# An antibody Fv against an RNA polymerase alpha C-terminal domain protein

Target sequence: MTNHTIIRFDKEKYLQEPIEMLELSVRLTKILKKNDIHTLEDLITKDTFELEGTGPVFRKELEEVIYEIKLEVNK

Starting antibody: VH: EVQLQQSGAELVRPGALVKLSCKASGFTITDYQIHWVKQRPEQGLEWIGRIFAKFDSKIYDPKFQGKASITADTSSNTAYLQLSSLTSEDTAVYYCARYGLSLRSRRLDYWGQGTSVTVSS VL: DIQMTQSPASLSVSVGETVTITCRASENINNALAWYQQKQGKSPQLLVYAASNLADGVPSRFSGSGSGTQYSLKINSLQSEDFGNYYCQHVPFSDPWTFGGGTKLEIK

Predicted complex (target, then binder):
Amino acid sequence: MTNHTIIRFDKEKYLQEPIEMLELSVRLTKILKKNDIHTLEDLITKDTFELEGTGPVFRKELEEVIYEIKLEVNK
Amino acid sequence: EVQLQQSGAELVRPGALVKLSCKASGFTITDYQIHWVKQRPEQGLEWIGRIFAKFDSKIYDPKFQGKASITADTSSNTAYLQLSSLTSEDTAVYYCARYGLSLRSRRLDYWGQGTSVTVSS
Amino acid sequence: DIQMTQSPASLSVSVGETVTITCRASENINNALAWYQQKQGKSPQLLVYAASNLADGVPSRFSGSGSGTQYSLKINSLQSEDFGNYYCQHVPFSDPWTFGGGTKLEIK
Repeated sequence: MTNHTIIRFDKEKYLQEPIEMLELSVRLTKILKKNDIHTLEDLITKDTFELEGTGPVFRKELEEVIYEIKLEVNK
Repeated sequence: EVQLQQSGAELVRPGALVKLSCKASGFTITDYQIHWVKQRPEQGLEWIGRIFAKFDSKIYDPKFQGKASITADTSSNTAYLQLSSLTSEDTAVYYCARYGLSLRSRRLDYWGQGTSVTVSS
Repeated sequence: DIQMTQSPASLSVSVGETVTITCRASENINNALAWYQQKQGKSPQLLVYAASNLADGVPSRFSGSGSGTQYSLKINSLQSEDFGNYYCQHVPFSDPWTFGGGTKLEIK
């Protein structure tokens, strides 16, 4: 095993990170946790469409963060 | 070669409006965020706001709400910063910079050369 | 709203010395912190992202460290090209980004 192998992006570990590390808006974070969305993986695999308590602003925030997670994972 | 080319220096009167441009090359502006940063003479950096053009999403520091307006034109691959009701407090160098597009490594990885705005009576 | 307190405001040091600049956040920022260098008359340039990762092309004499509310930028064996201004920045996802007050590093 060479040292350059160690620096590879660990997708599985990344997706298990808690959503708190993102520093999303406080209210959106509470809404996500109330709906059992706790990890980055939950954000991209669970249905986040029209979550109770979200309006246009929070839905846009969700779209942006989900876009960035998927882009990073699909590299 | 990612580059951000900013428009030239501005000498303007108090109460006027100025629109600064930031032309991107080497990447598509709609796929990234463009941030704007103010630096008054011999002062530190102040974050103004940013646009994520793909989502038409904008965030401003509260200090710049009503002062600054950030837009993007996808056809020219250019972001803009508009400053209204100019005063001497707006005399500064204004930078545009690109967000590196990674959640674990948020940062401004490429910066424009800056545009000097001088507000004088 | 998170306050970023950067210290010292200025330093006068000699080539070859080791320098530490600190940045304190009013609450945990989860390593969402970048460091920038700005040489006189130039645009800022990225040095460190995610608290401890060196940007491409940055000399290894620079290092970032810290966690929670306390972060540091260290410059070992200072070189003449390292003089200038240094800024930390808190980089949250959806809140406004915030720079520290800056540190001016001058030749003694």

The target was an RNA polymerase alpha subunit C-terminal domain-containing protein from an unclassified Sporosarcina. The site joined a glutamate-rich helical stretch, K60 to E72, with the segment E20 to L24 and with F9 and Y14. Acidic side chains lay among hydrophobic ones such as L22, L24, V65 and Y67.

H: and L: mark the antibody's heavy and light chains, each numbered sequentially; unprefixed residues are the target's. All structures and effects on binding were computed, not measured. Each round was compared with the reference, the best design up to that point.

## Round 1: F to N at H:52, F to Y at L:93

The replacements were F to N at position H:52 in CDR-H2, which lay against E64 and Y67, and F to Y at position L:93 in CDR-L3, which touched L24, E61, E64, V65 and E68. The pair was predicted to be tolerated, leaving the reference unchanged. H:N52 only grazed E64, while L:Y93 kept much of the packing and hydrogen-bonded to E68 and the L22 and E64 backbones.

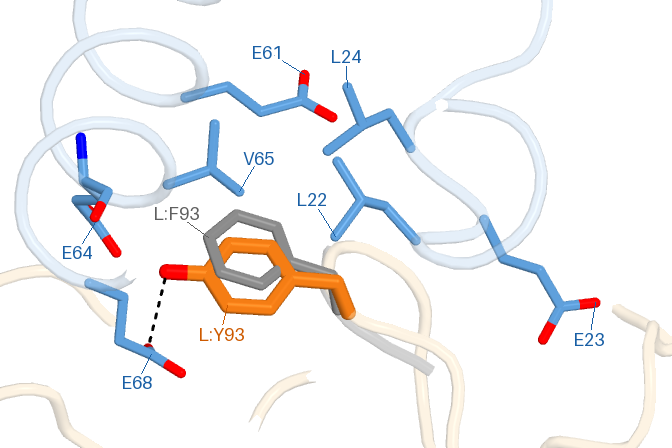
F to Y at L:93 near L24, V65 and E68, with the old side chain gray, the new orange and target residues blue. The close-ups each come from a single predicted structure, whose polar contacts are dashed; the text follows the consensus of the predictions, so the two can differ.

## Round 2: F to E at L:93

The same ring, lying between hydrophobic and acidic neighbours, underwent F to E at position L:93. This was predicted to be damaging. The glutamate still touched L24 and V65 but sat close to E64 and E68, which probably repelled it.

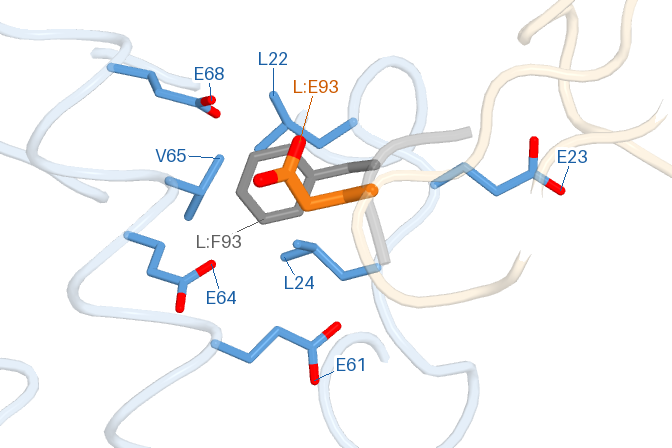
F to E at L:93 near L24, E64 and E68.

## Round 3: S to R at H:57, Y to R at H:99

S to R at position H:57 in CDR-H2 accompanied Y to R at position H:99 in CDR-H3. The serine had touched K60 and hydrogen-bonded to E64; the tyrosine had hydrogen-bonded to E68. Predicted to be advantageous, the pair became the reference. H:R57 lay along K60 and E61 and formed a salt bridge with E64, as H:R50 lost its own, while H:R99 bridged to E68. Positive charge plausibly suited this acidic helix, though the two contributions were not separated.

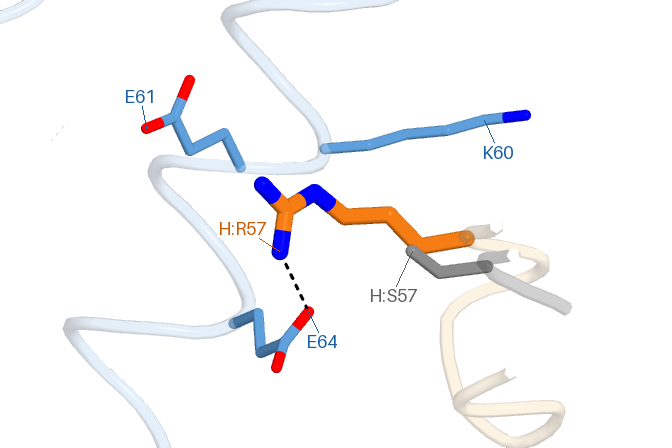
S to R at H:57 near K60, E61 and E64.

## Round 4: F to Y at H:55, D to E at H:56

In CDR-H2, F to Y at position H:55 altered a ring resting on E63, E64 and Y67, and D to E at position H:56 lengthened the salt-bridge partner of K60. The combination was predicted to be severely damaging. Both new residues kept those contacts, so the loss had no evident explanation.

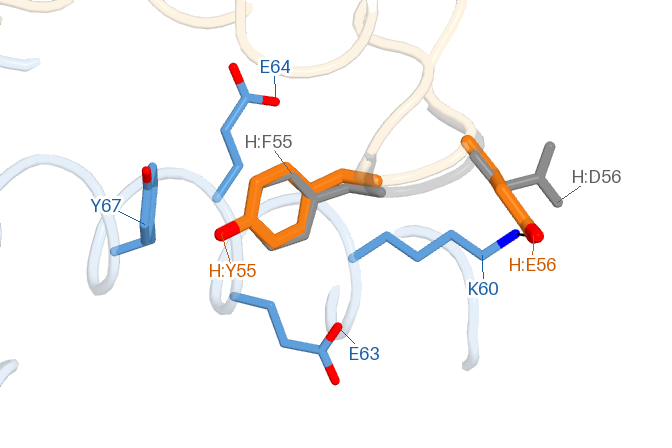
F to Y at H:55 and D to E at H:56 near K60, E63, E64 and Y67.

## Round 5: R to T at H:57

R to T at position H:57 exchanged the arginine that spanned K60, E61 and E64. The prediction was for a damaging effect. Threonine hydrogen-bonded to E64 but missed E61, and H:D56 lost its salt bridge to K60. Although H:R50 regained E64, arginine's reach and charge at H:57 seemed to serve better.

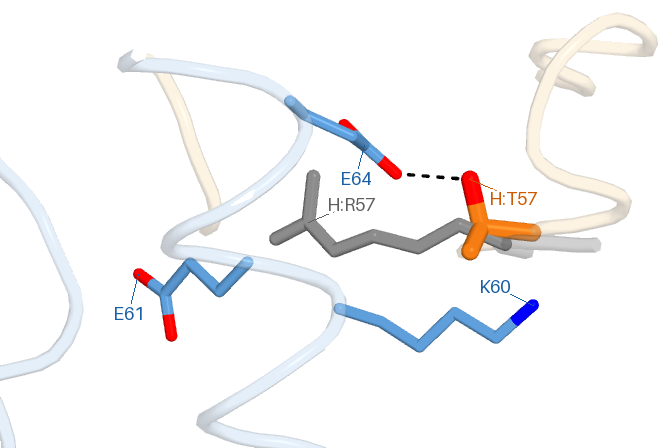
R to T at H:57 near K60, E61 and E64.

## Round 6: K to G at H:54

The CDR-H2 lysine lying against Y67 underwent K to G at position H:54. This was predicted to be damaging. Glycine made no lasting contact, and H:R104 lost its hold on E72. Lost packing, lost positive charge or a looser loop could each have contributed.

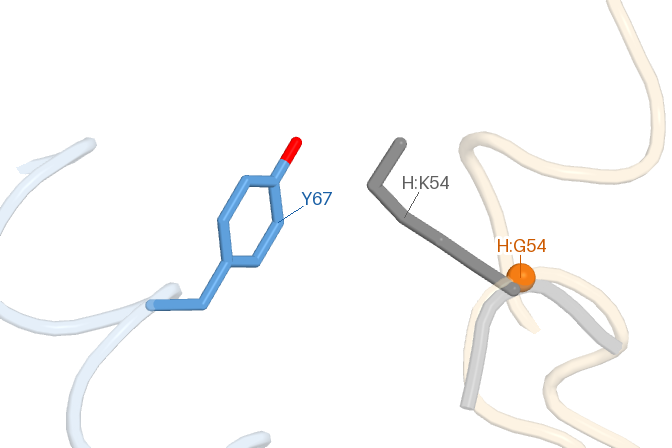
K to G at H:54 beside Y67.

## Round 7: R to F at H:99, S to T at H:102

In CDR-H3, R to F at position H:99 replaced the salt-bridge partner of E68, and S to T at position H:102 replaced a hydrogen-bond partner of E72. Together they were predicted to be severely damaging. Both new side chains merely brushed the target. Losing these polar anchors was the likely cause, but their shares remained unknown.

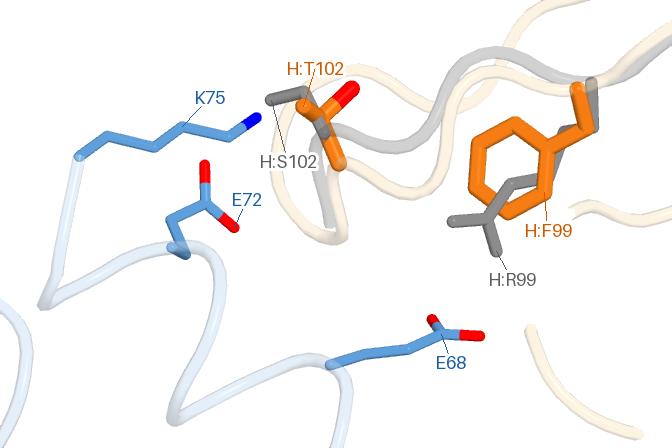
R to F at H:99 and S to T at H:102 near E68, E72 and K75.

## Round 8: F to E at L:93

F to E at position L:93 recurred in the reference from round 3, where the ring touched L24, E64, V65 and E68. It was again predicted to be damaging. A backbone hydrogen bond to L22 survived, but the carboxylate approached E64 and E68, suggesting repulsion despite the added arginines.

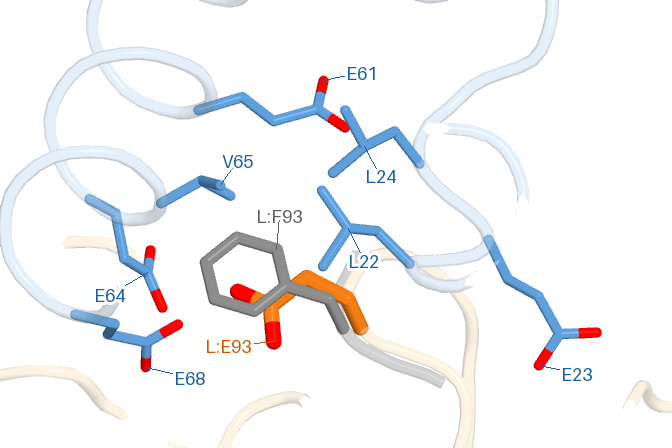
F to E at L:93 near L22, E64 and E68.

## Round 9: D to G at L:95

D to G at position L:95 removed a CDR-L3 side chain that only skimmed E23, L24 and S25. The replacement was predicted to be advantageous and entered the reference. Glycine had no steady contact, but H:R50 regained E64 and H:R106 reached L22 and the M21 backbone, while H:D56 lost its K60 salt bridge. Shedding an acid near E23, or freeing the loop, may have helped.

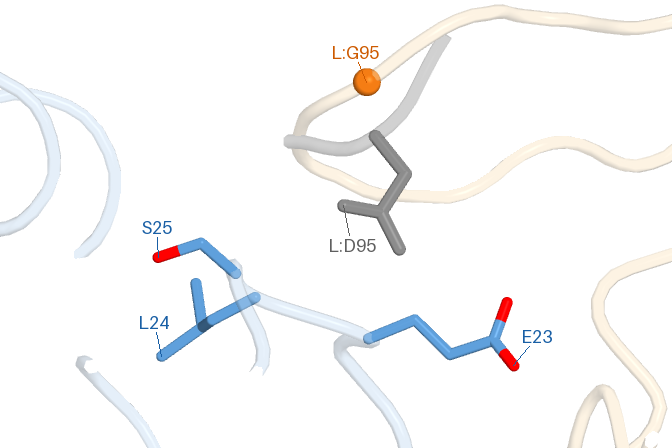
D to G at L:95 near E23, L24 and S25.

## Round 10: F to N at H:52

F to N at position H:52 came alone, replacing a ring that now touched E64, Y67 and E68. It was predicted to be tolerated, and the reference stood. Asparagine hydrogen-bonded to E64, perhaps offsetting the lost packing. As in round 1, the ring appeared dispensable.

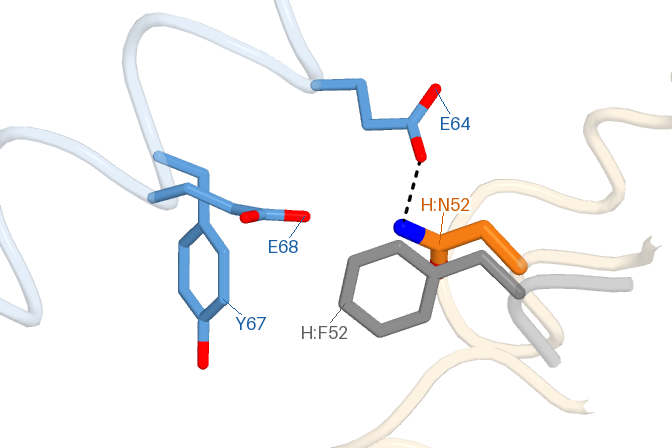
F to N at H:52 near E64, Y67 and E68.

## Round 11: F to Y at H:52, P to A at L:92

The same ring underwent F to Y at position H:52, alongside P to A at position L:92, a CDR-L3 residue in faint contact with L22 and E23. A severely damaging effect was predicted. The complex could not be modelled reliably, so hydroxyl crowding could not be distinguished from the loss of proline's rigidity.

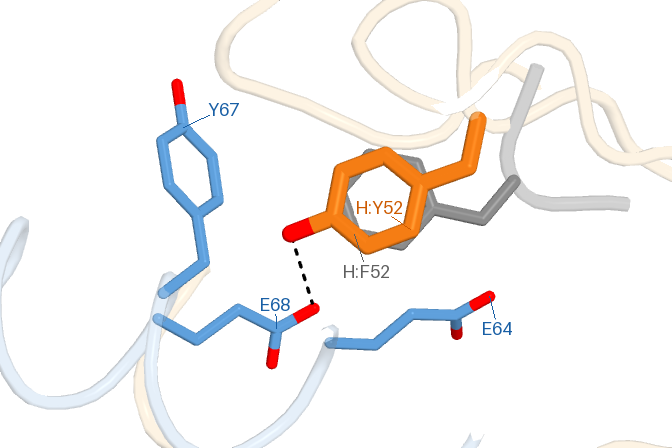
F to Y at H:52 near E64, Y67 and E68.

## Round 12: F to M at L:93

F to M at position L:93 replaced a ring then contacting L22, L24, E61, E64 and V65. This was predicted to be severely damaging. Methionine touched only L22, and H:R106 and L:N30 lost contacts along E20 to L22. Since tyrosine had been tolerated in a pair and glutamate had not, the position seemed to require an aromatic shape beyond mere hydrophobicity.

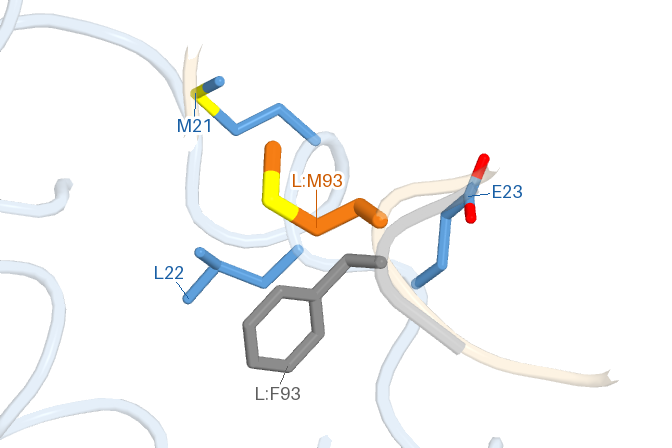
F to M at L:93 near M21, L22 and E23, with the old binder laid onto the new pose.

## Round 13: L to I at H:101, N to D at L:30

L to I at position H:101 changed a CDR-H3 contact with L71, while N to D at position L:30 changed a CDR-L1 residue hydrogen-bonded to E23 and the E20 backbone. The pair was predicted to be damaging. Isoleucine left L71, and aspartate barely reached M21. Altered branching or a new acid beside glutamates might have been responsible.

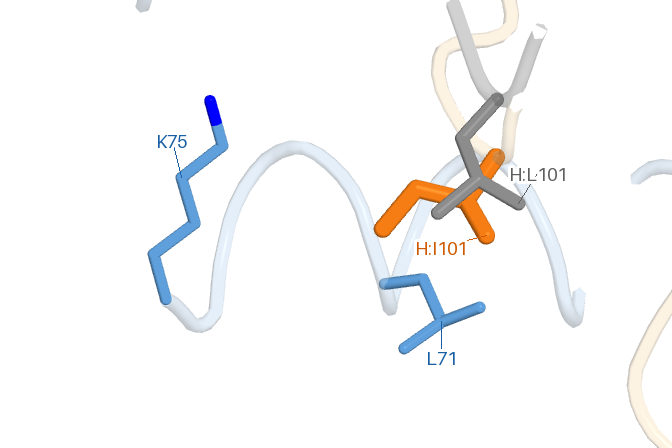
L to I at H:101 near L71 and K75.

## Round 14: F to Y at H:55, R to G at H:106

F to Y at position H:55, the ring on E63, E64 and Y67, was joined by R to G at position H:106, a CDR-H3 contact with L22 and the M21 backbone. The variant was predicted to be severely damaging, and no trustworthy pose emerged. H:Y55 was shared with round 4, making it suspect, but it was never tested alone.

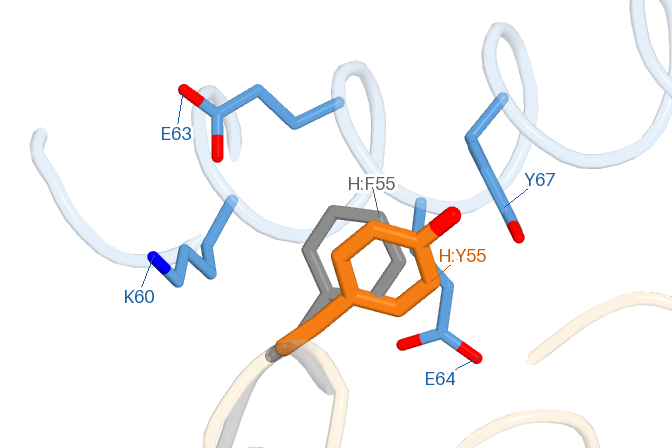
F to Y at H:55 near E63, E64 and Y67, with the variant laid onto the earlier design's pose.

## Round 15: R to F at H:50, L to I at H:103

R to F at position H:50 replaced a CDR-H2 salt-bridge partner of E64. L to I at position H:103 reshaped a CDR-H3 side chain lying on L22, E68 and I69. The pair was predicted to be advantageous and became the reference. H:F50 made no steady contact, H:I103 kept L22, E68 and a backbone hydrogen bond to E72, and H:D56 re-engaged K60. H:R57 may have made H:R50 redundant, but the contacts did not clearly explain the gain.

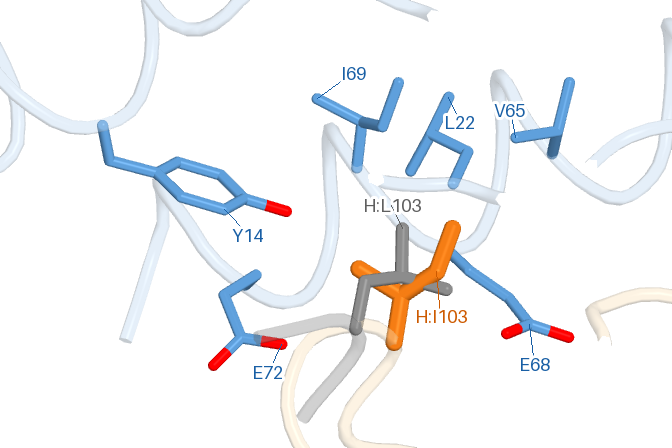
L to I at H:103 near L22, E68, I69 and E72.

## Round 16: S to P at H:102

S to P at position H:102 exchanged the serine hydrogen-bonded to E72. The predicted effect was severely damaging, with no dependable pose. Proline lacks both hydroxyl and backbone NH, and it may also have bent CDR-H3. Together with round 7, this suggested little freedom here.

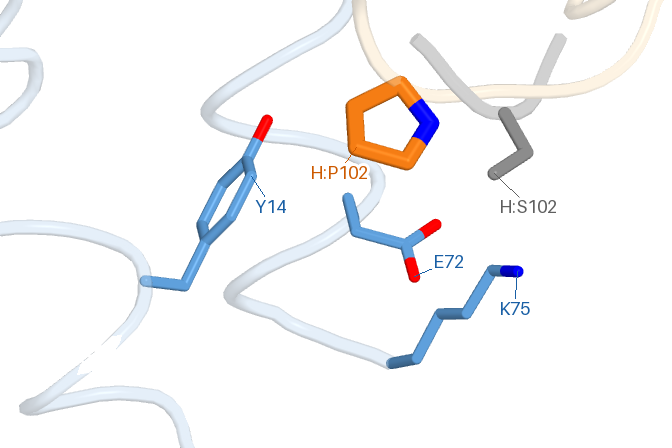
S to P at H:102 near Y14, E72 and K75.

## The final design and the target's preferences

The best design came from round 15 and carried H:F50, H:R57, H:R99, H:I103 and L:G95. It was predicted to bind far better than the start, through a confidently modelled interface.

Final antibody: VH: EVQLQQSGAELVRPGALVKLSCKASGFTITDYQIHWVKQRPEQGLEWIGFIFAKFDRKIYDPKFQGKASITADTSSNTAYLQLSSLTSEDTAVYYCARRGLSIRSRRLDYWGQGTSVTVSS VL: DIQMTQSPASLSVSVGETVTITCRASENINNALAWYQQKQGKSPQLLVYAASNLADGVPSRFSGSGSGTQYSLKINSLQSEDFGNYYCQHVPFSGPWTFGGGTKLEIK

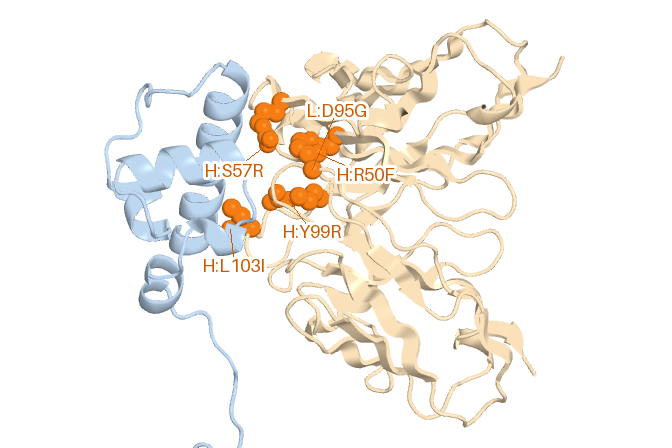
The final complex, with the target pale blue, the binder pale orange and side chains differing from the start as orange spheres.

The predictions favored positive and hydrogen-bonding groups along the acidic helix: H:R57 at E64, H:R99 at E68, and H:S102 and H:R104 at E72, with H:D56 meeting K60. For packing, they favored an aromatic ring at L:93 over L24 and V65, and retention of H:K54 and H:F55 at Y67. An aliphatic side chain at H:103 covered L22, while H:52 accepted either F or N.

They disfavored glutamate or methionine at L:93, threonine at H:57, glycine at H:54 and proline at H:102, and preferred glycine to aspartate at L:95. Tyrosine at H:52 or H:55 warranted caution, although that evidence came only from paired replacements.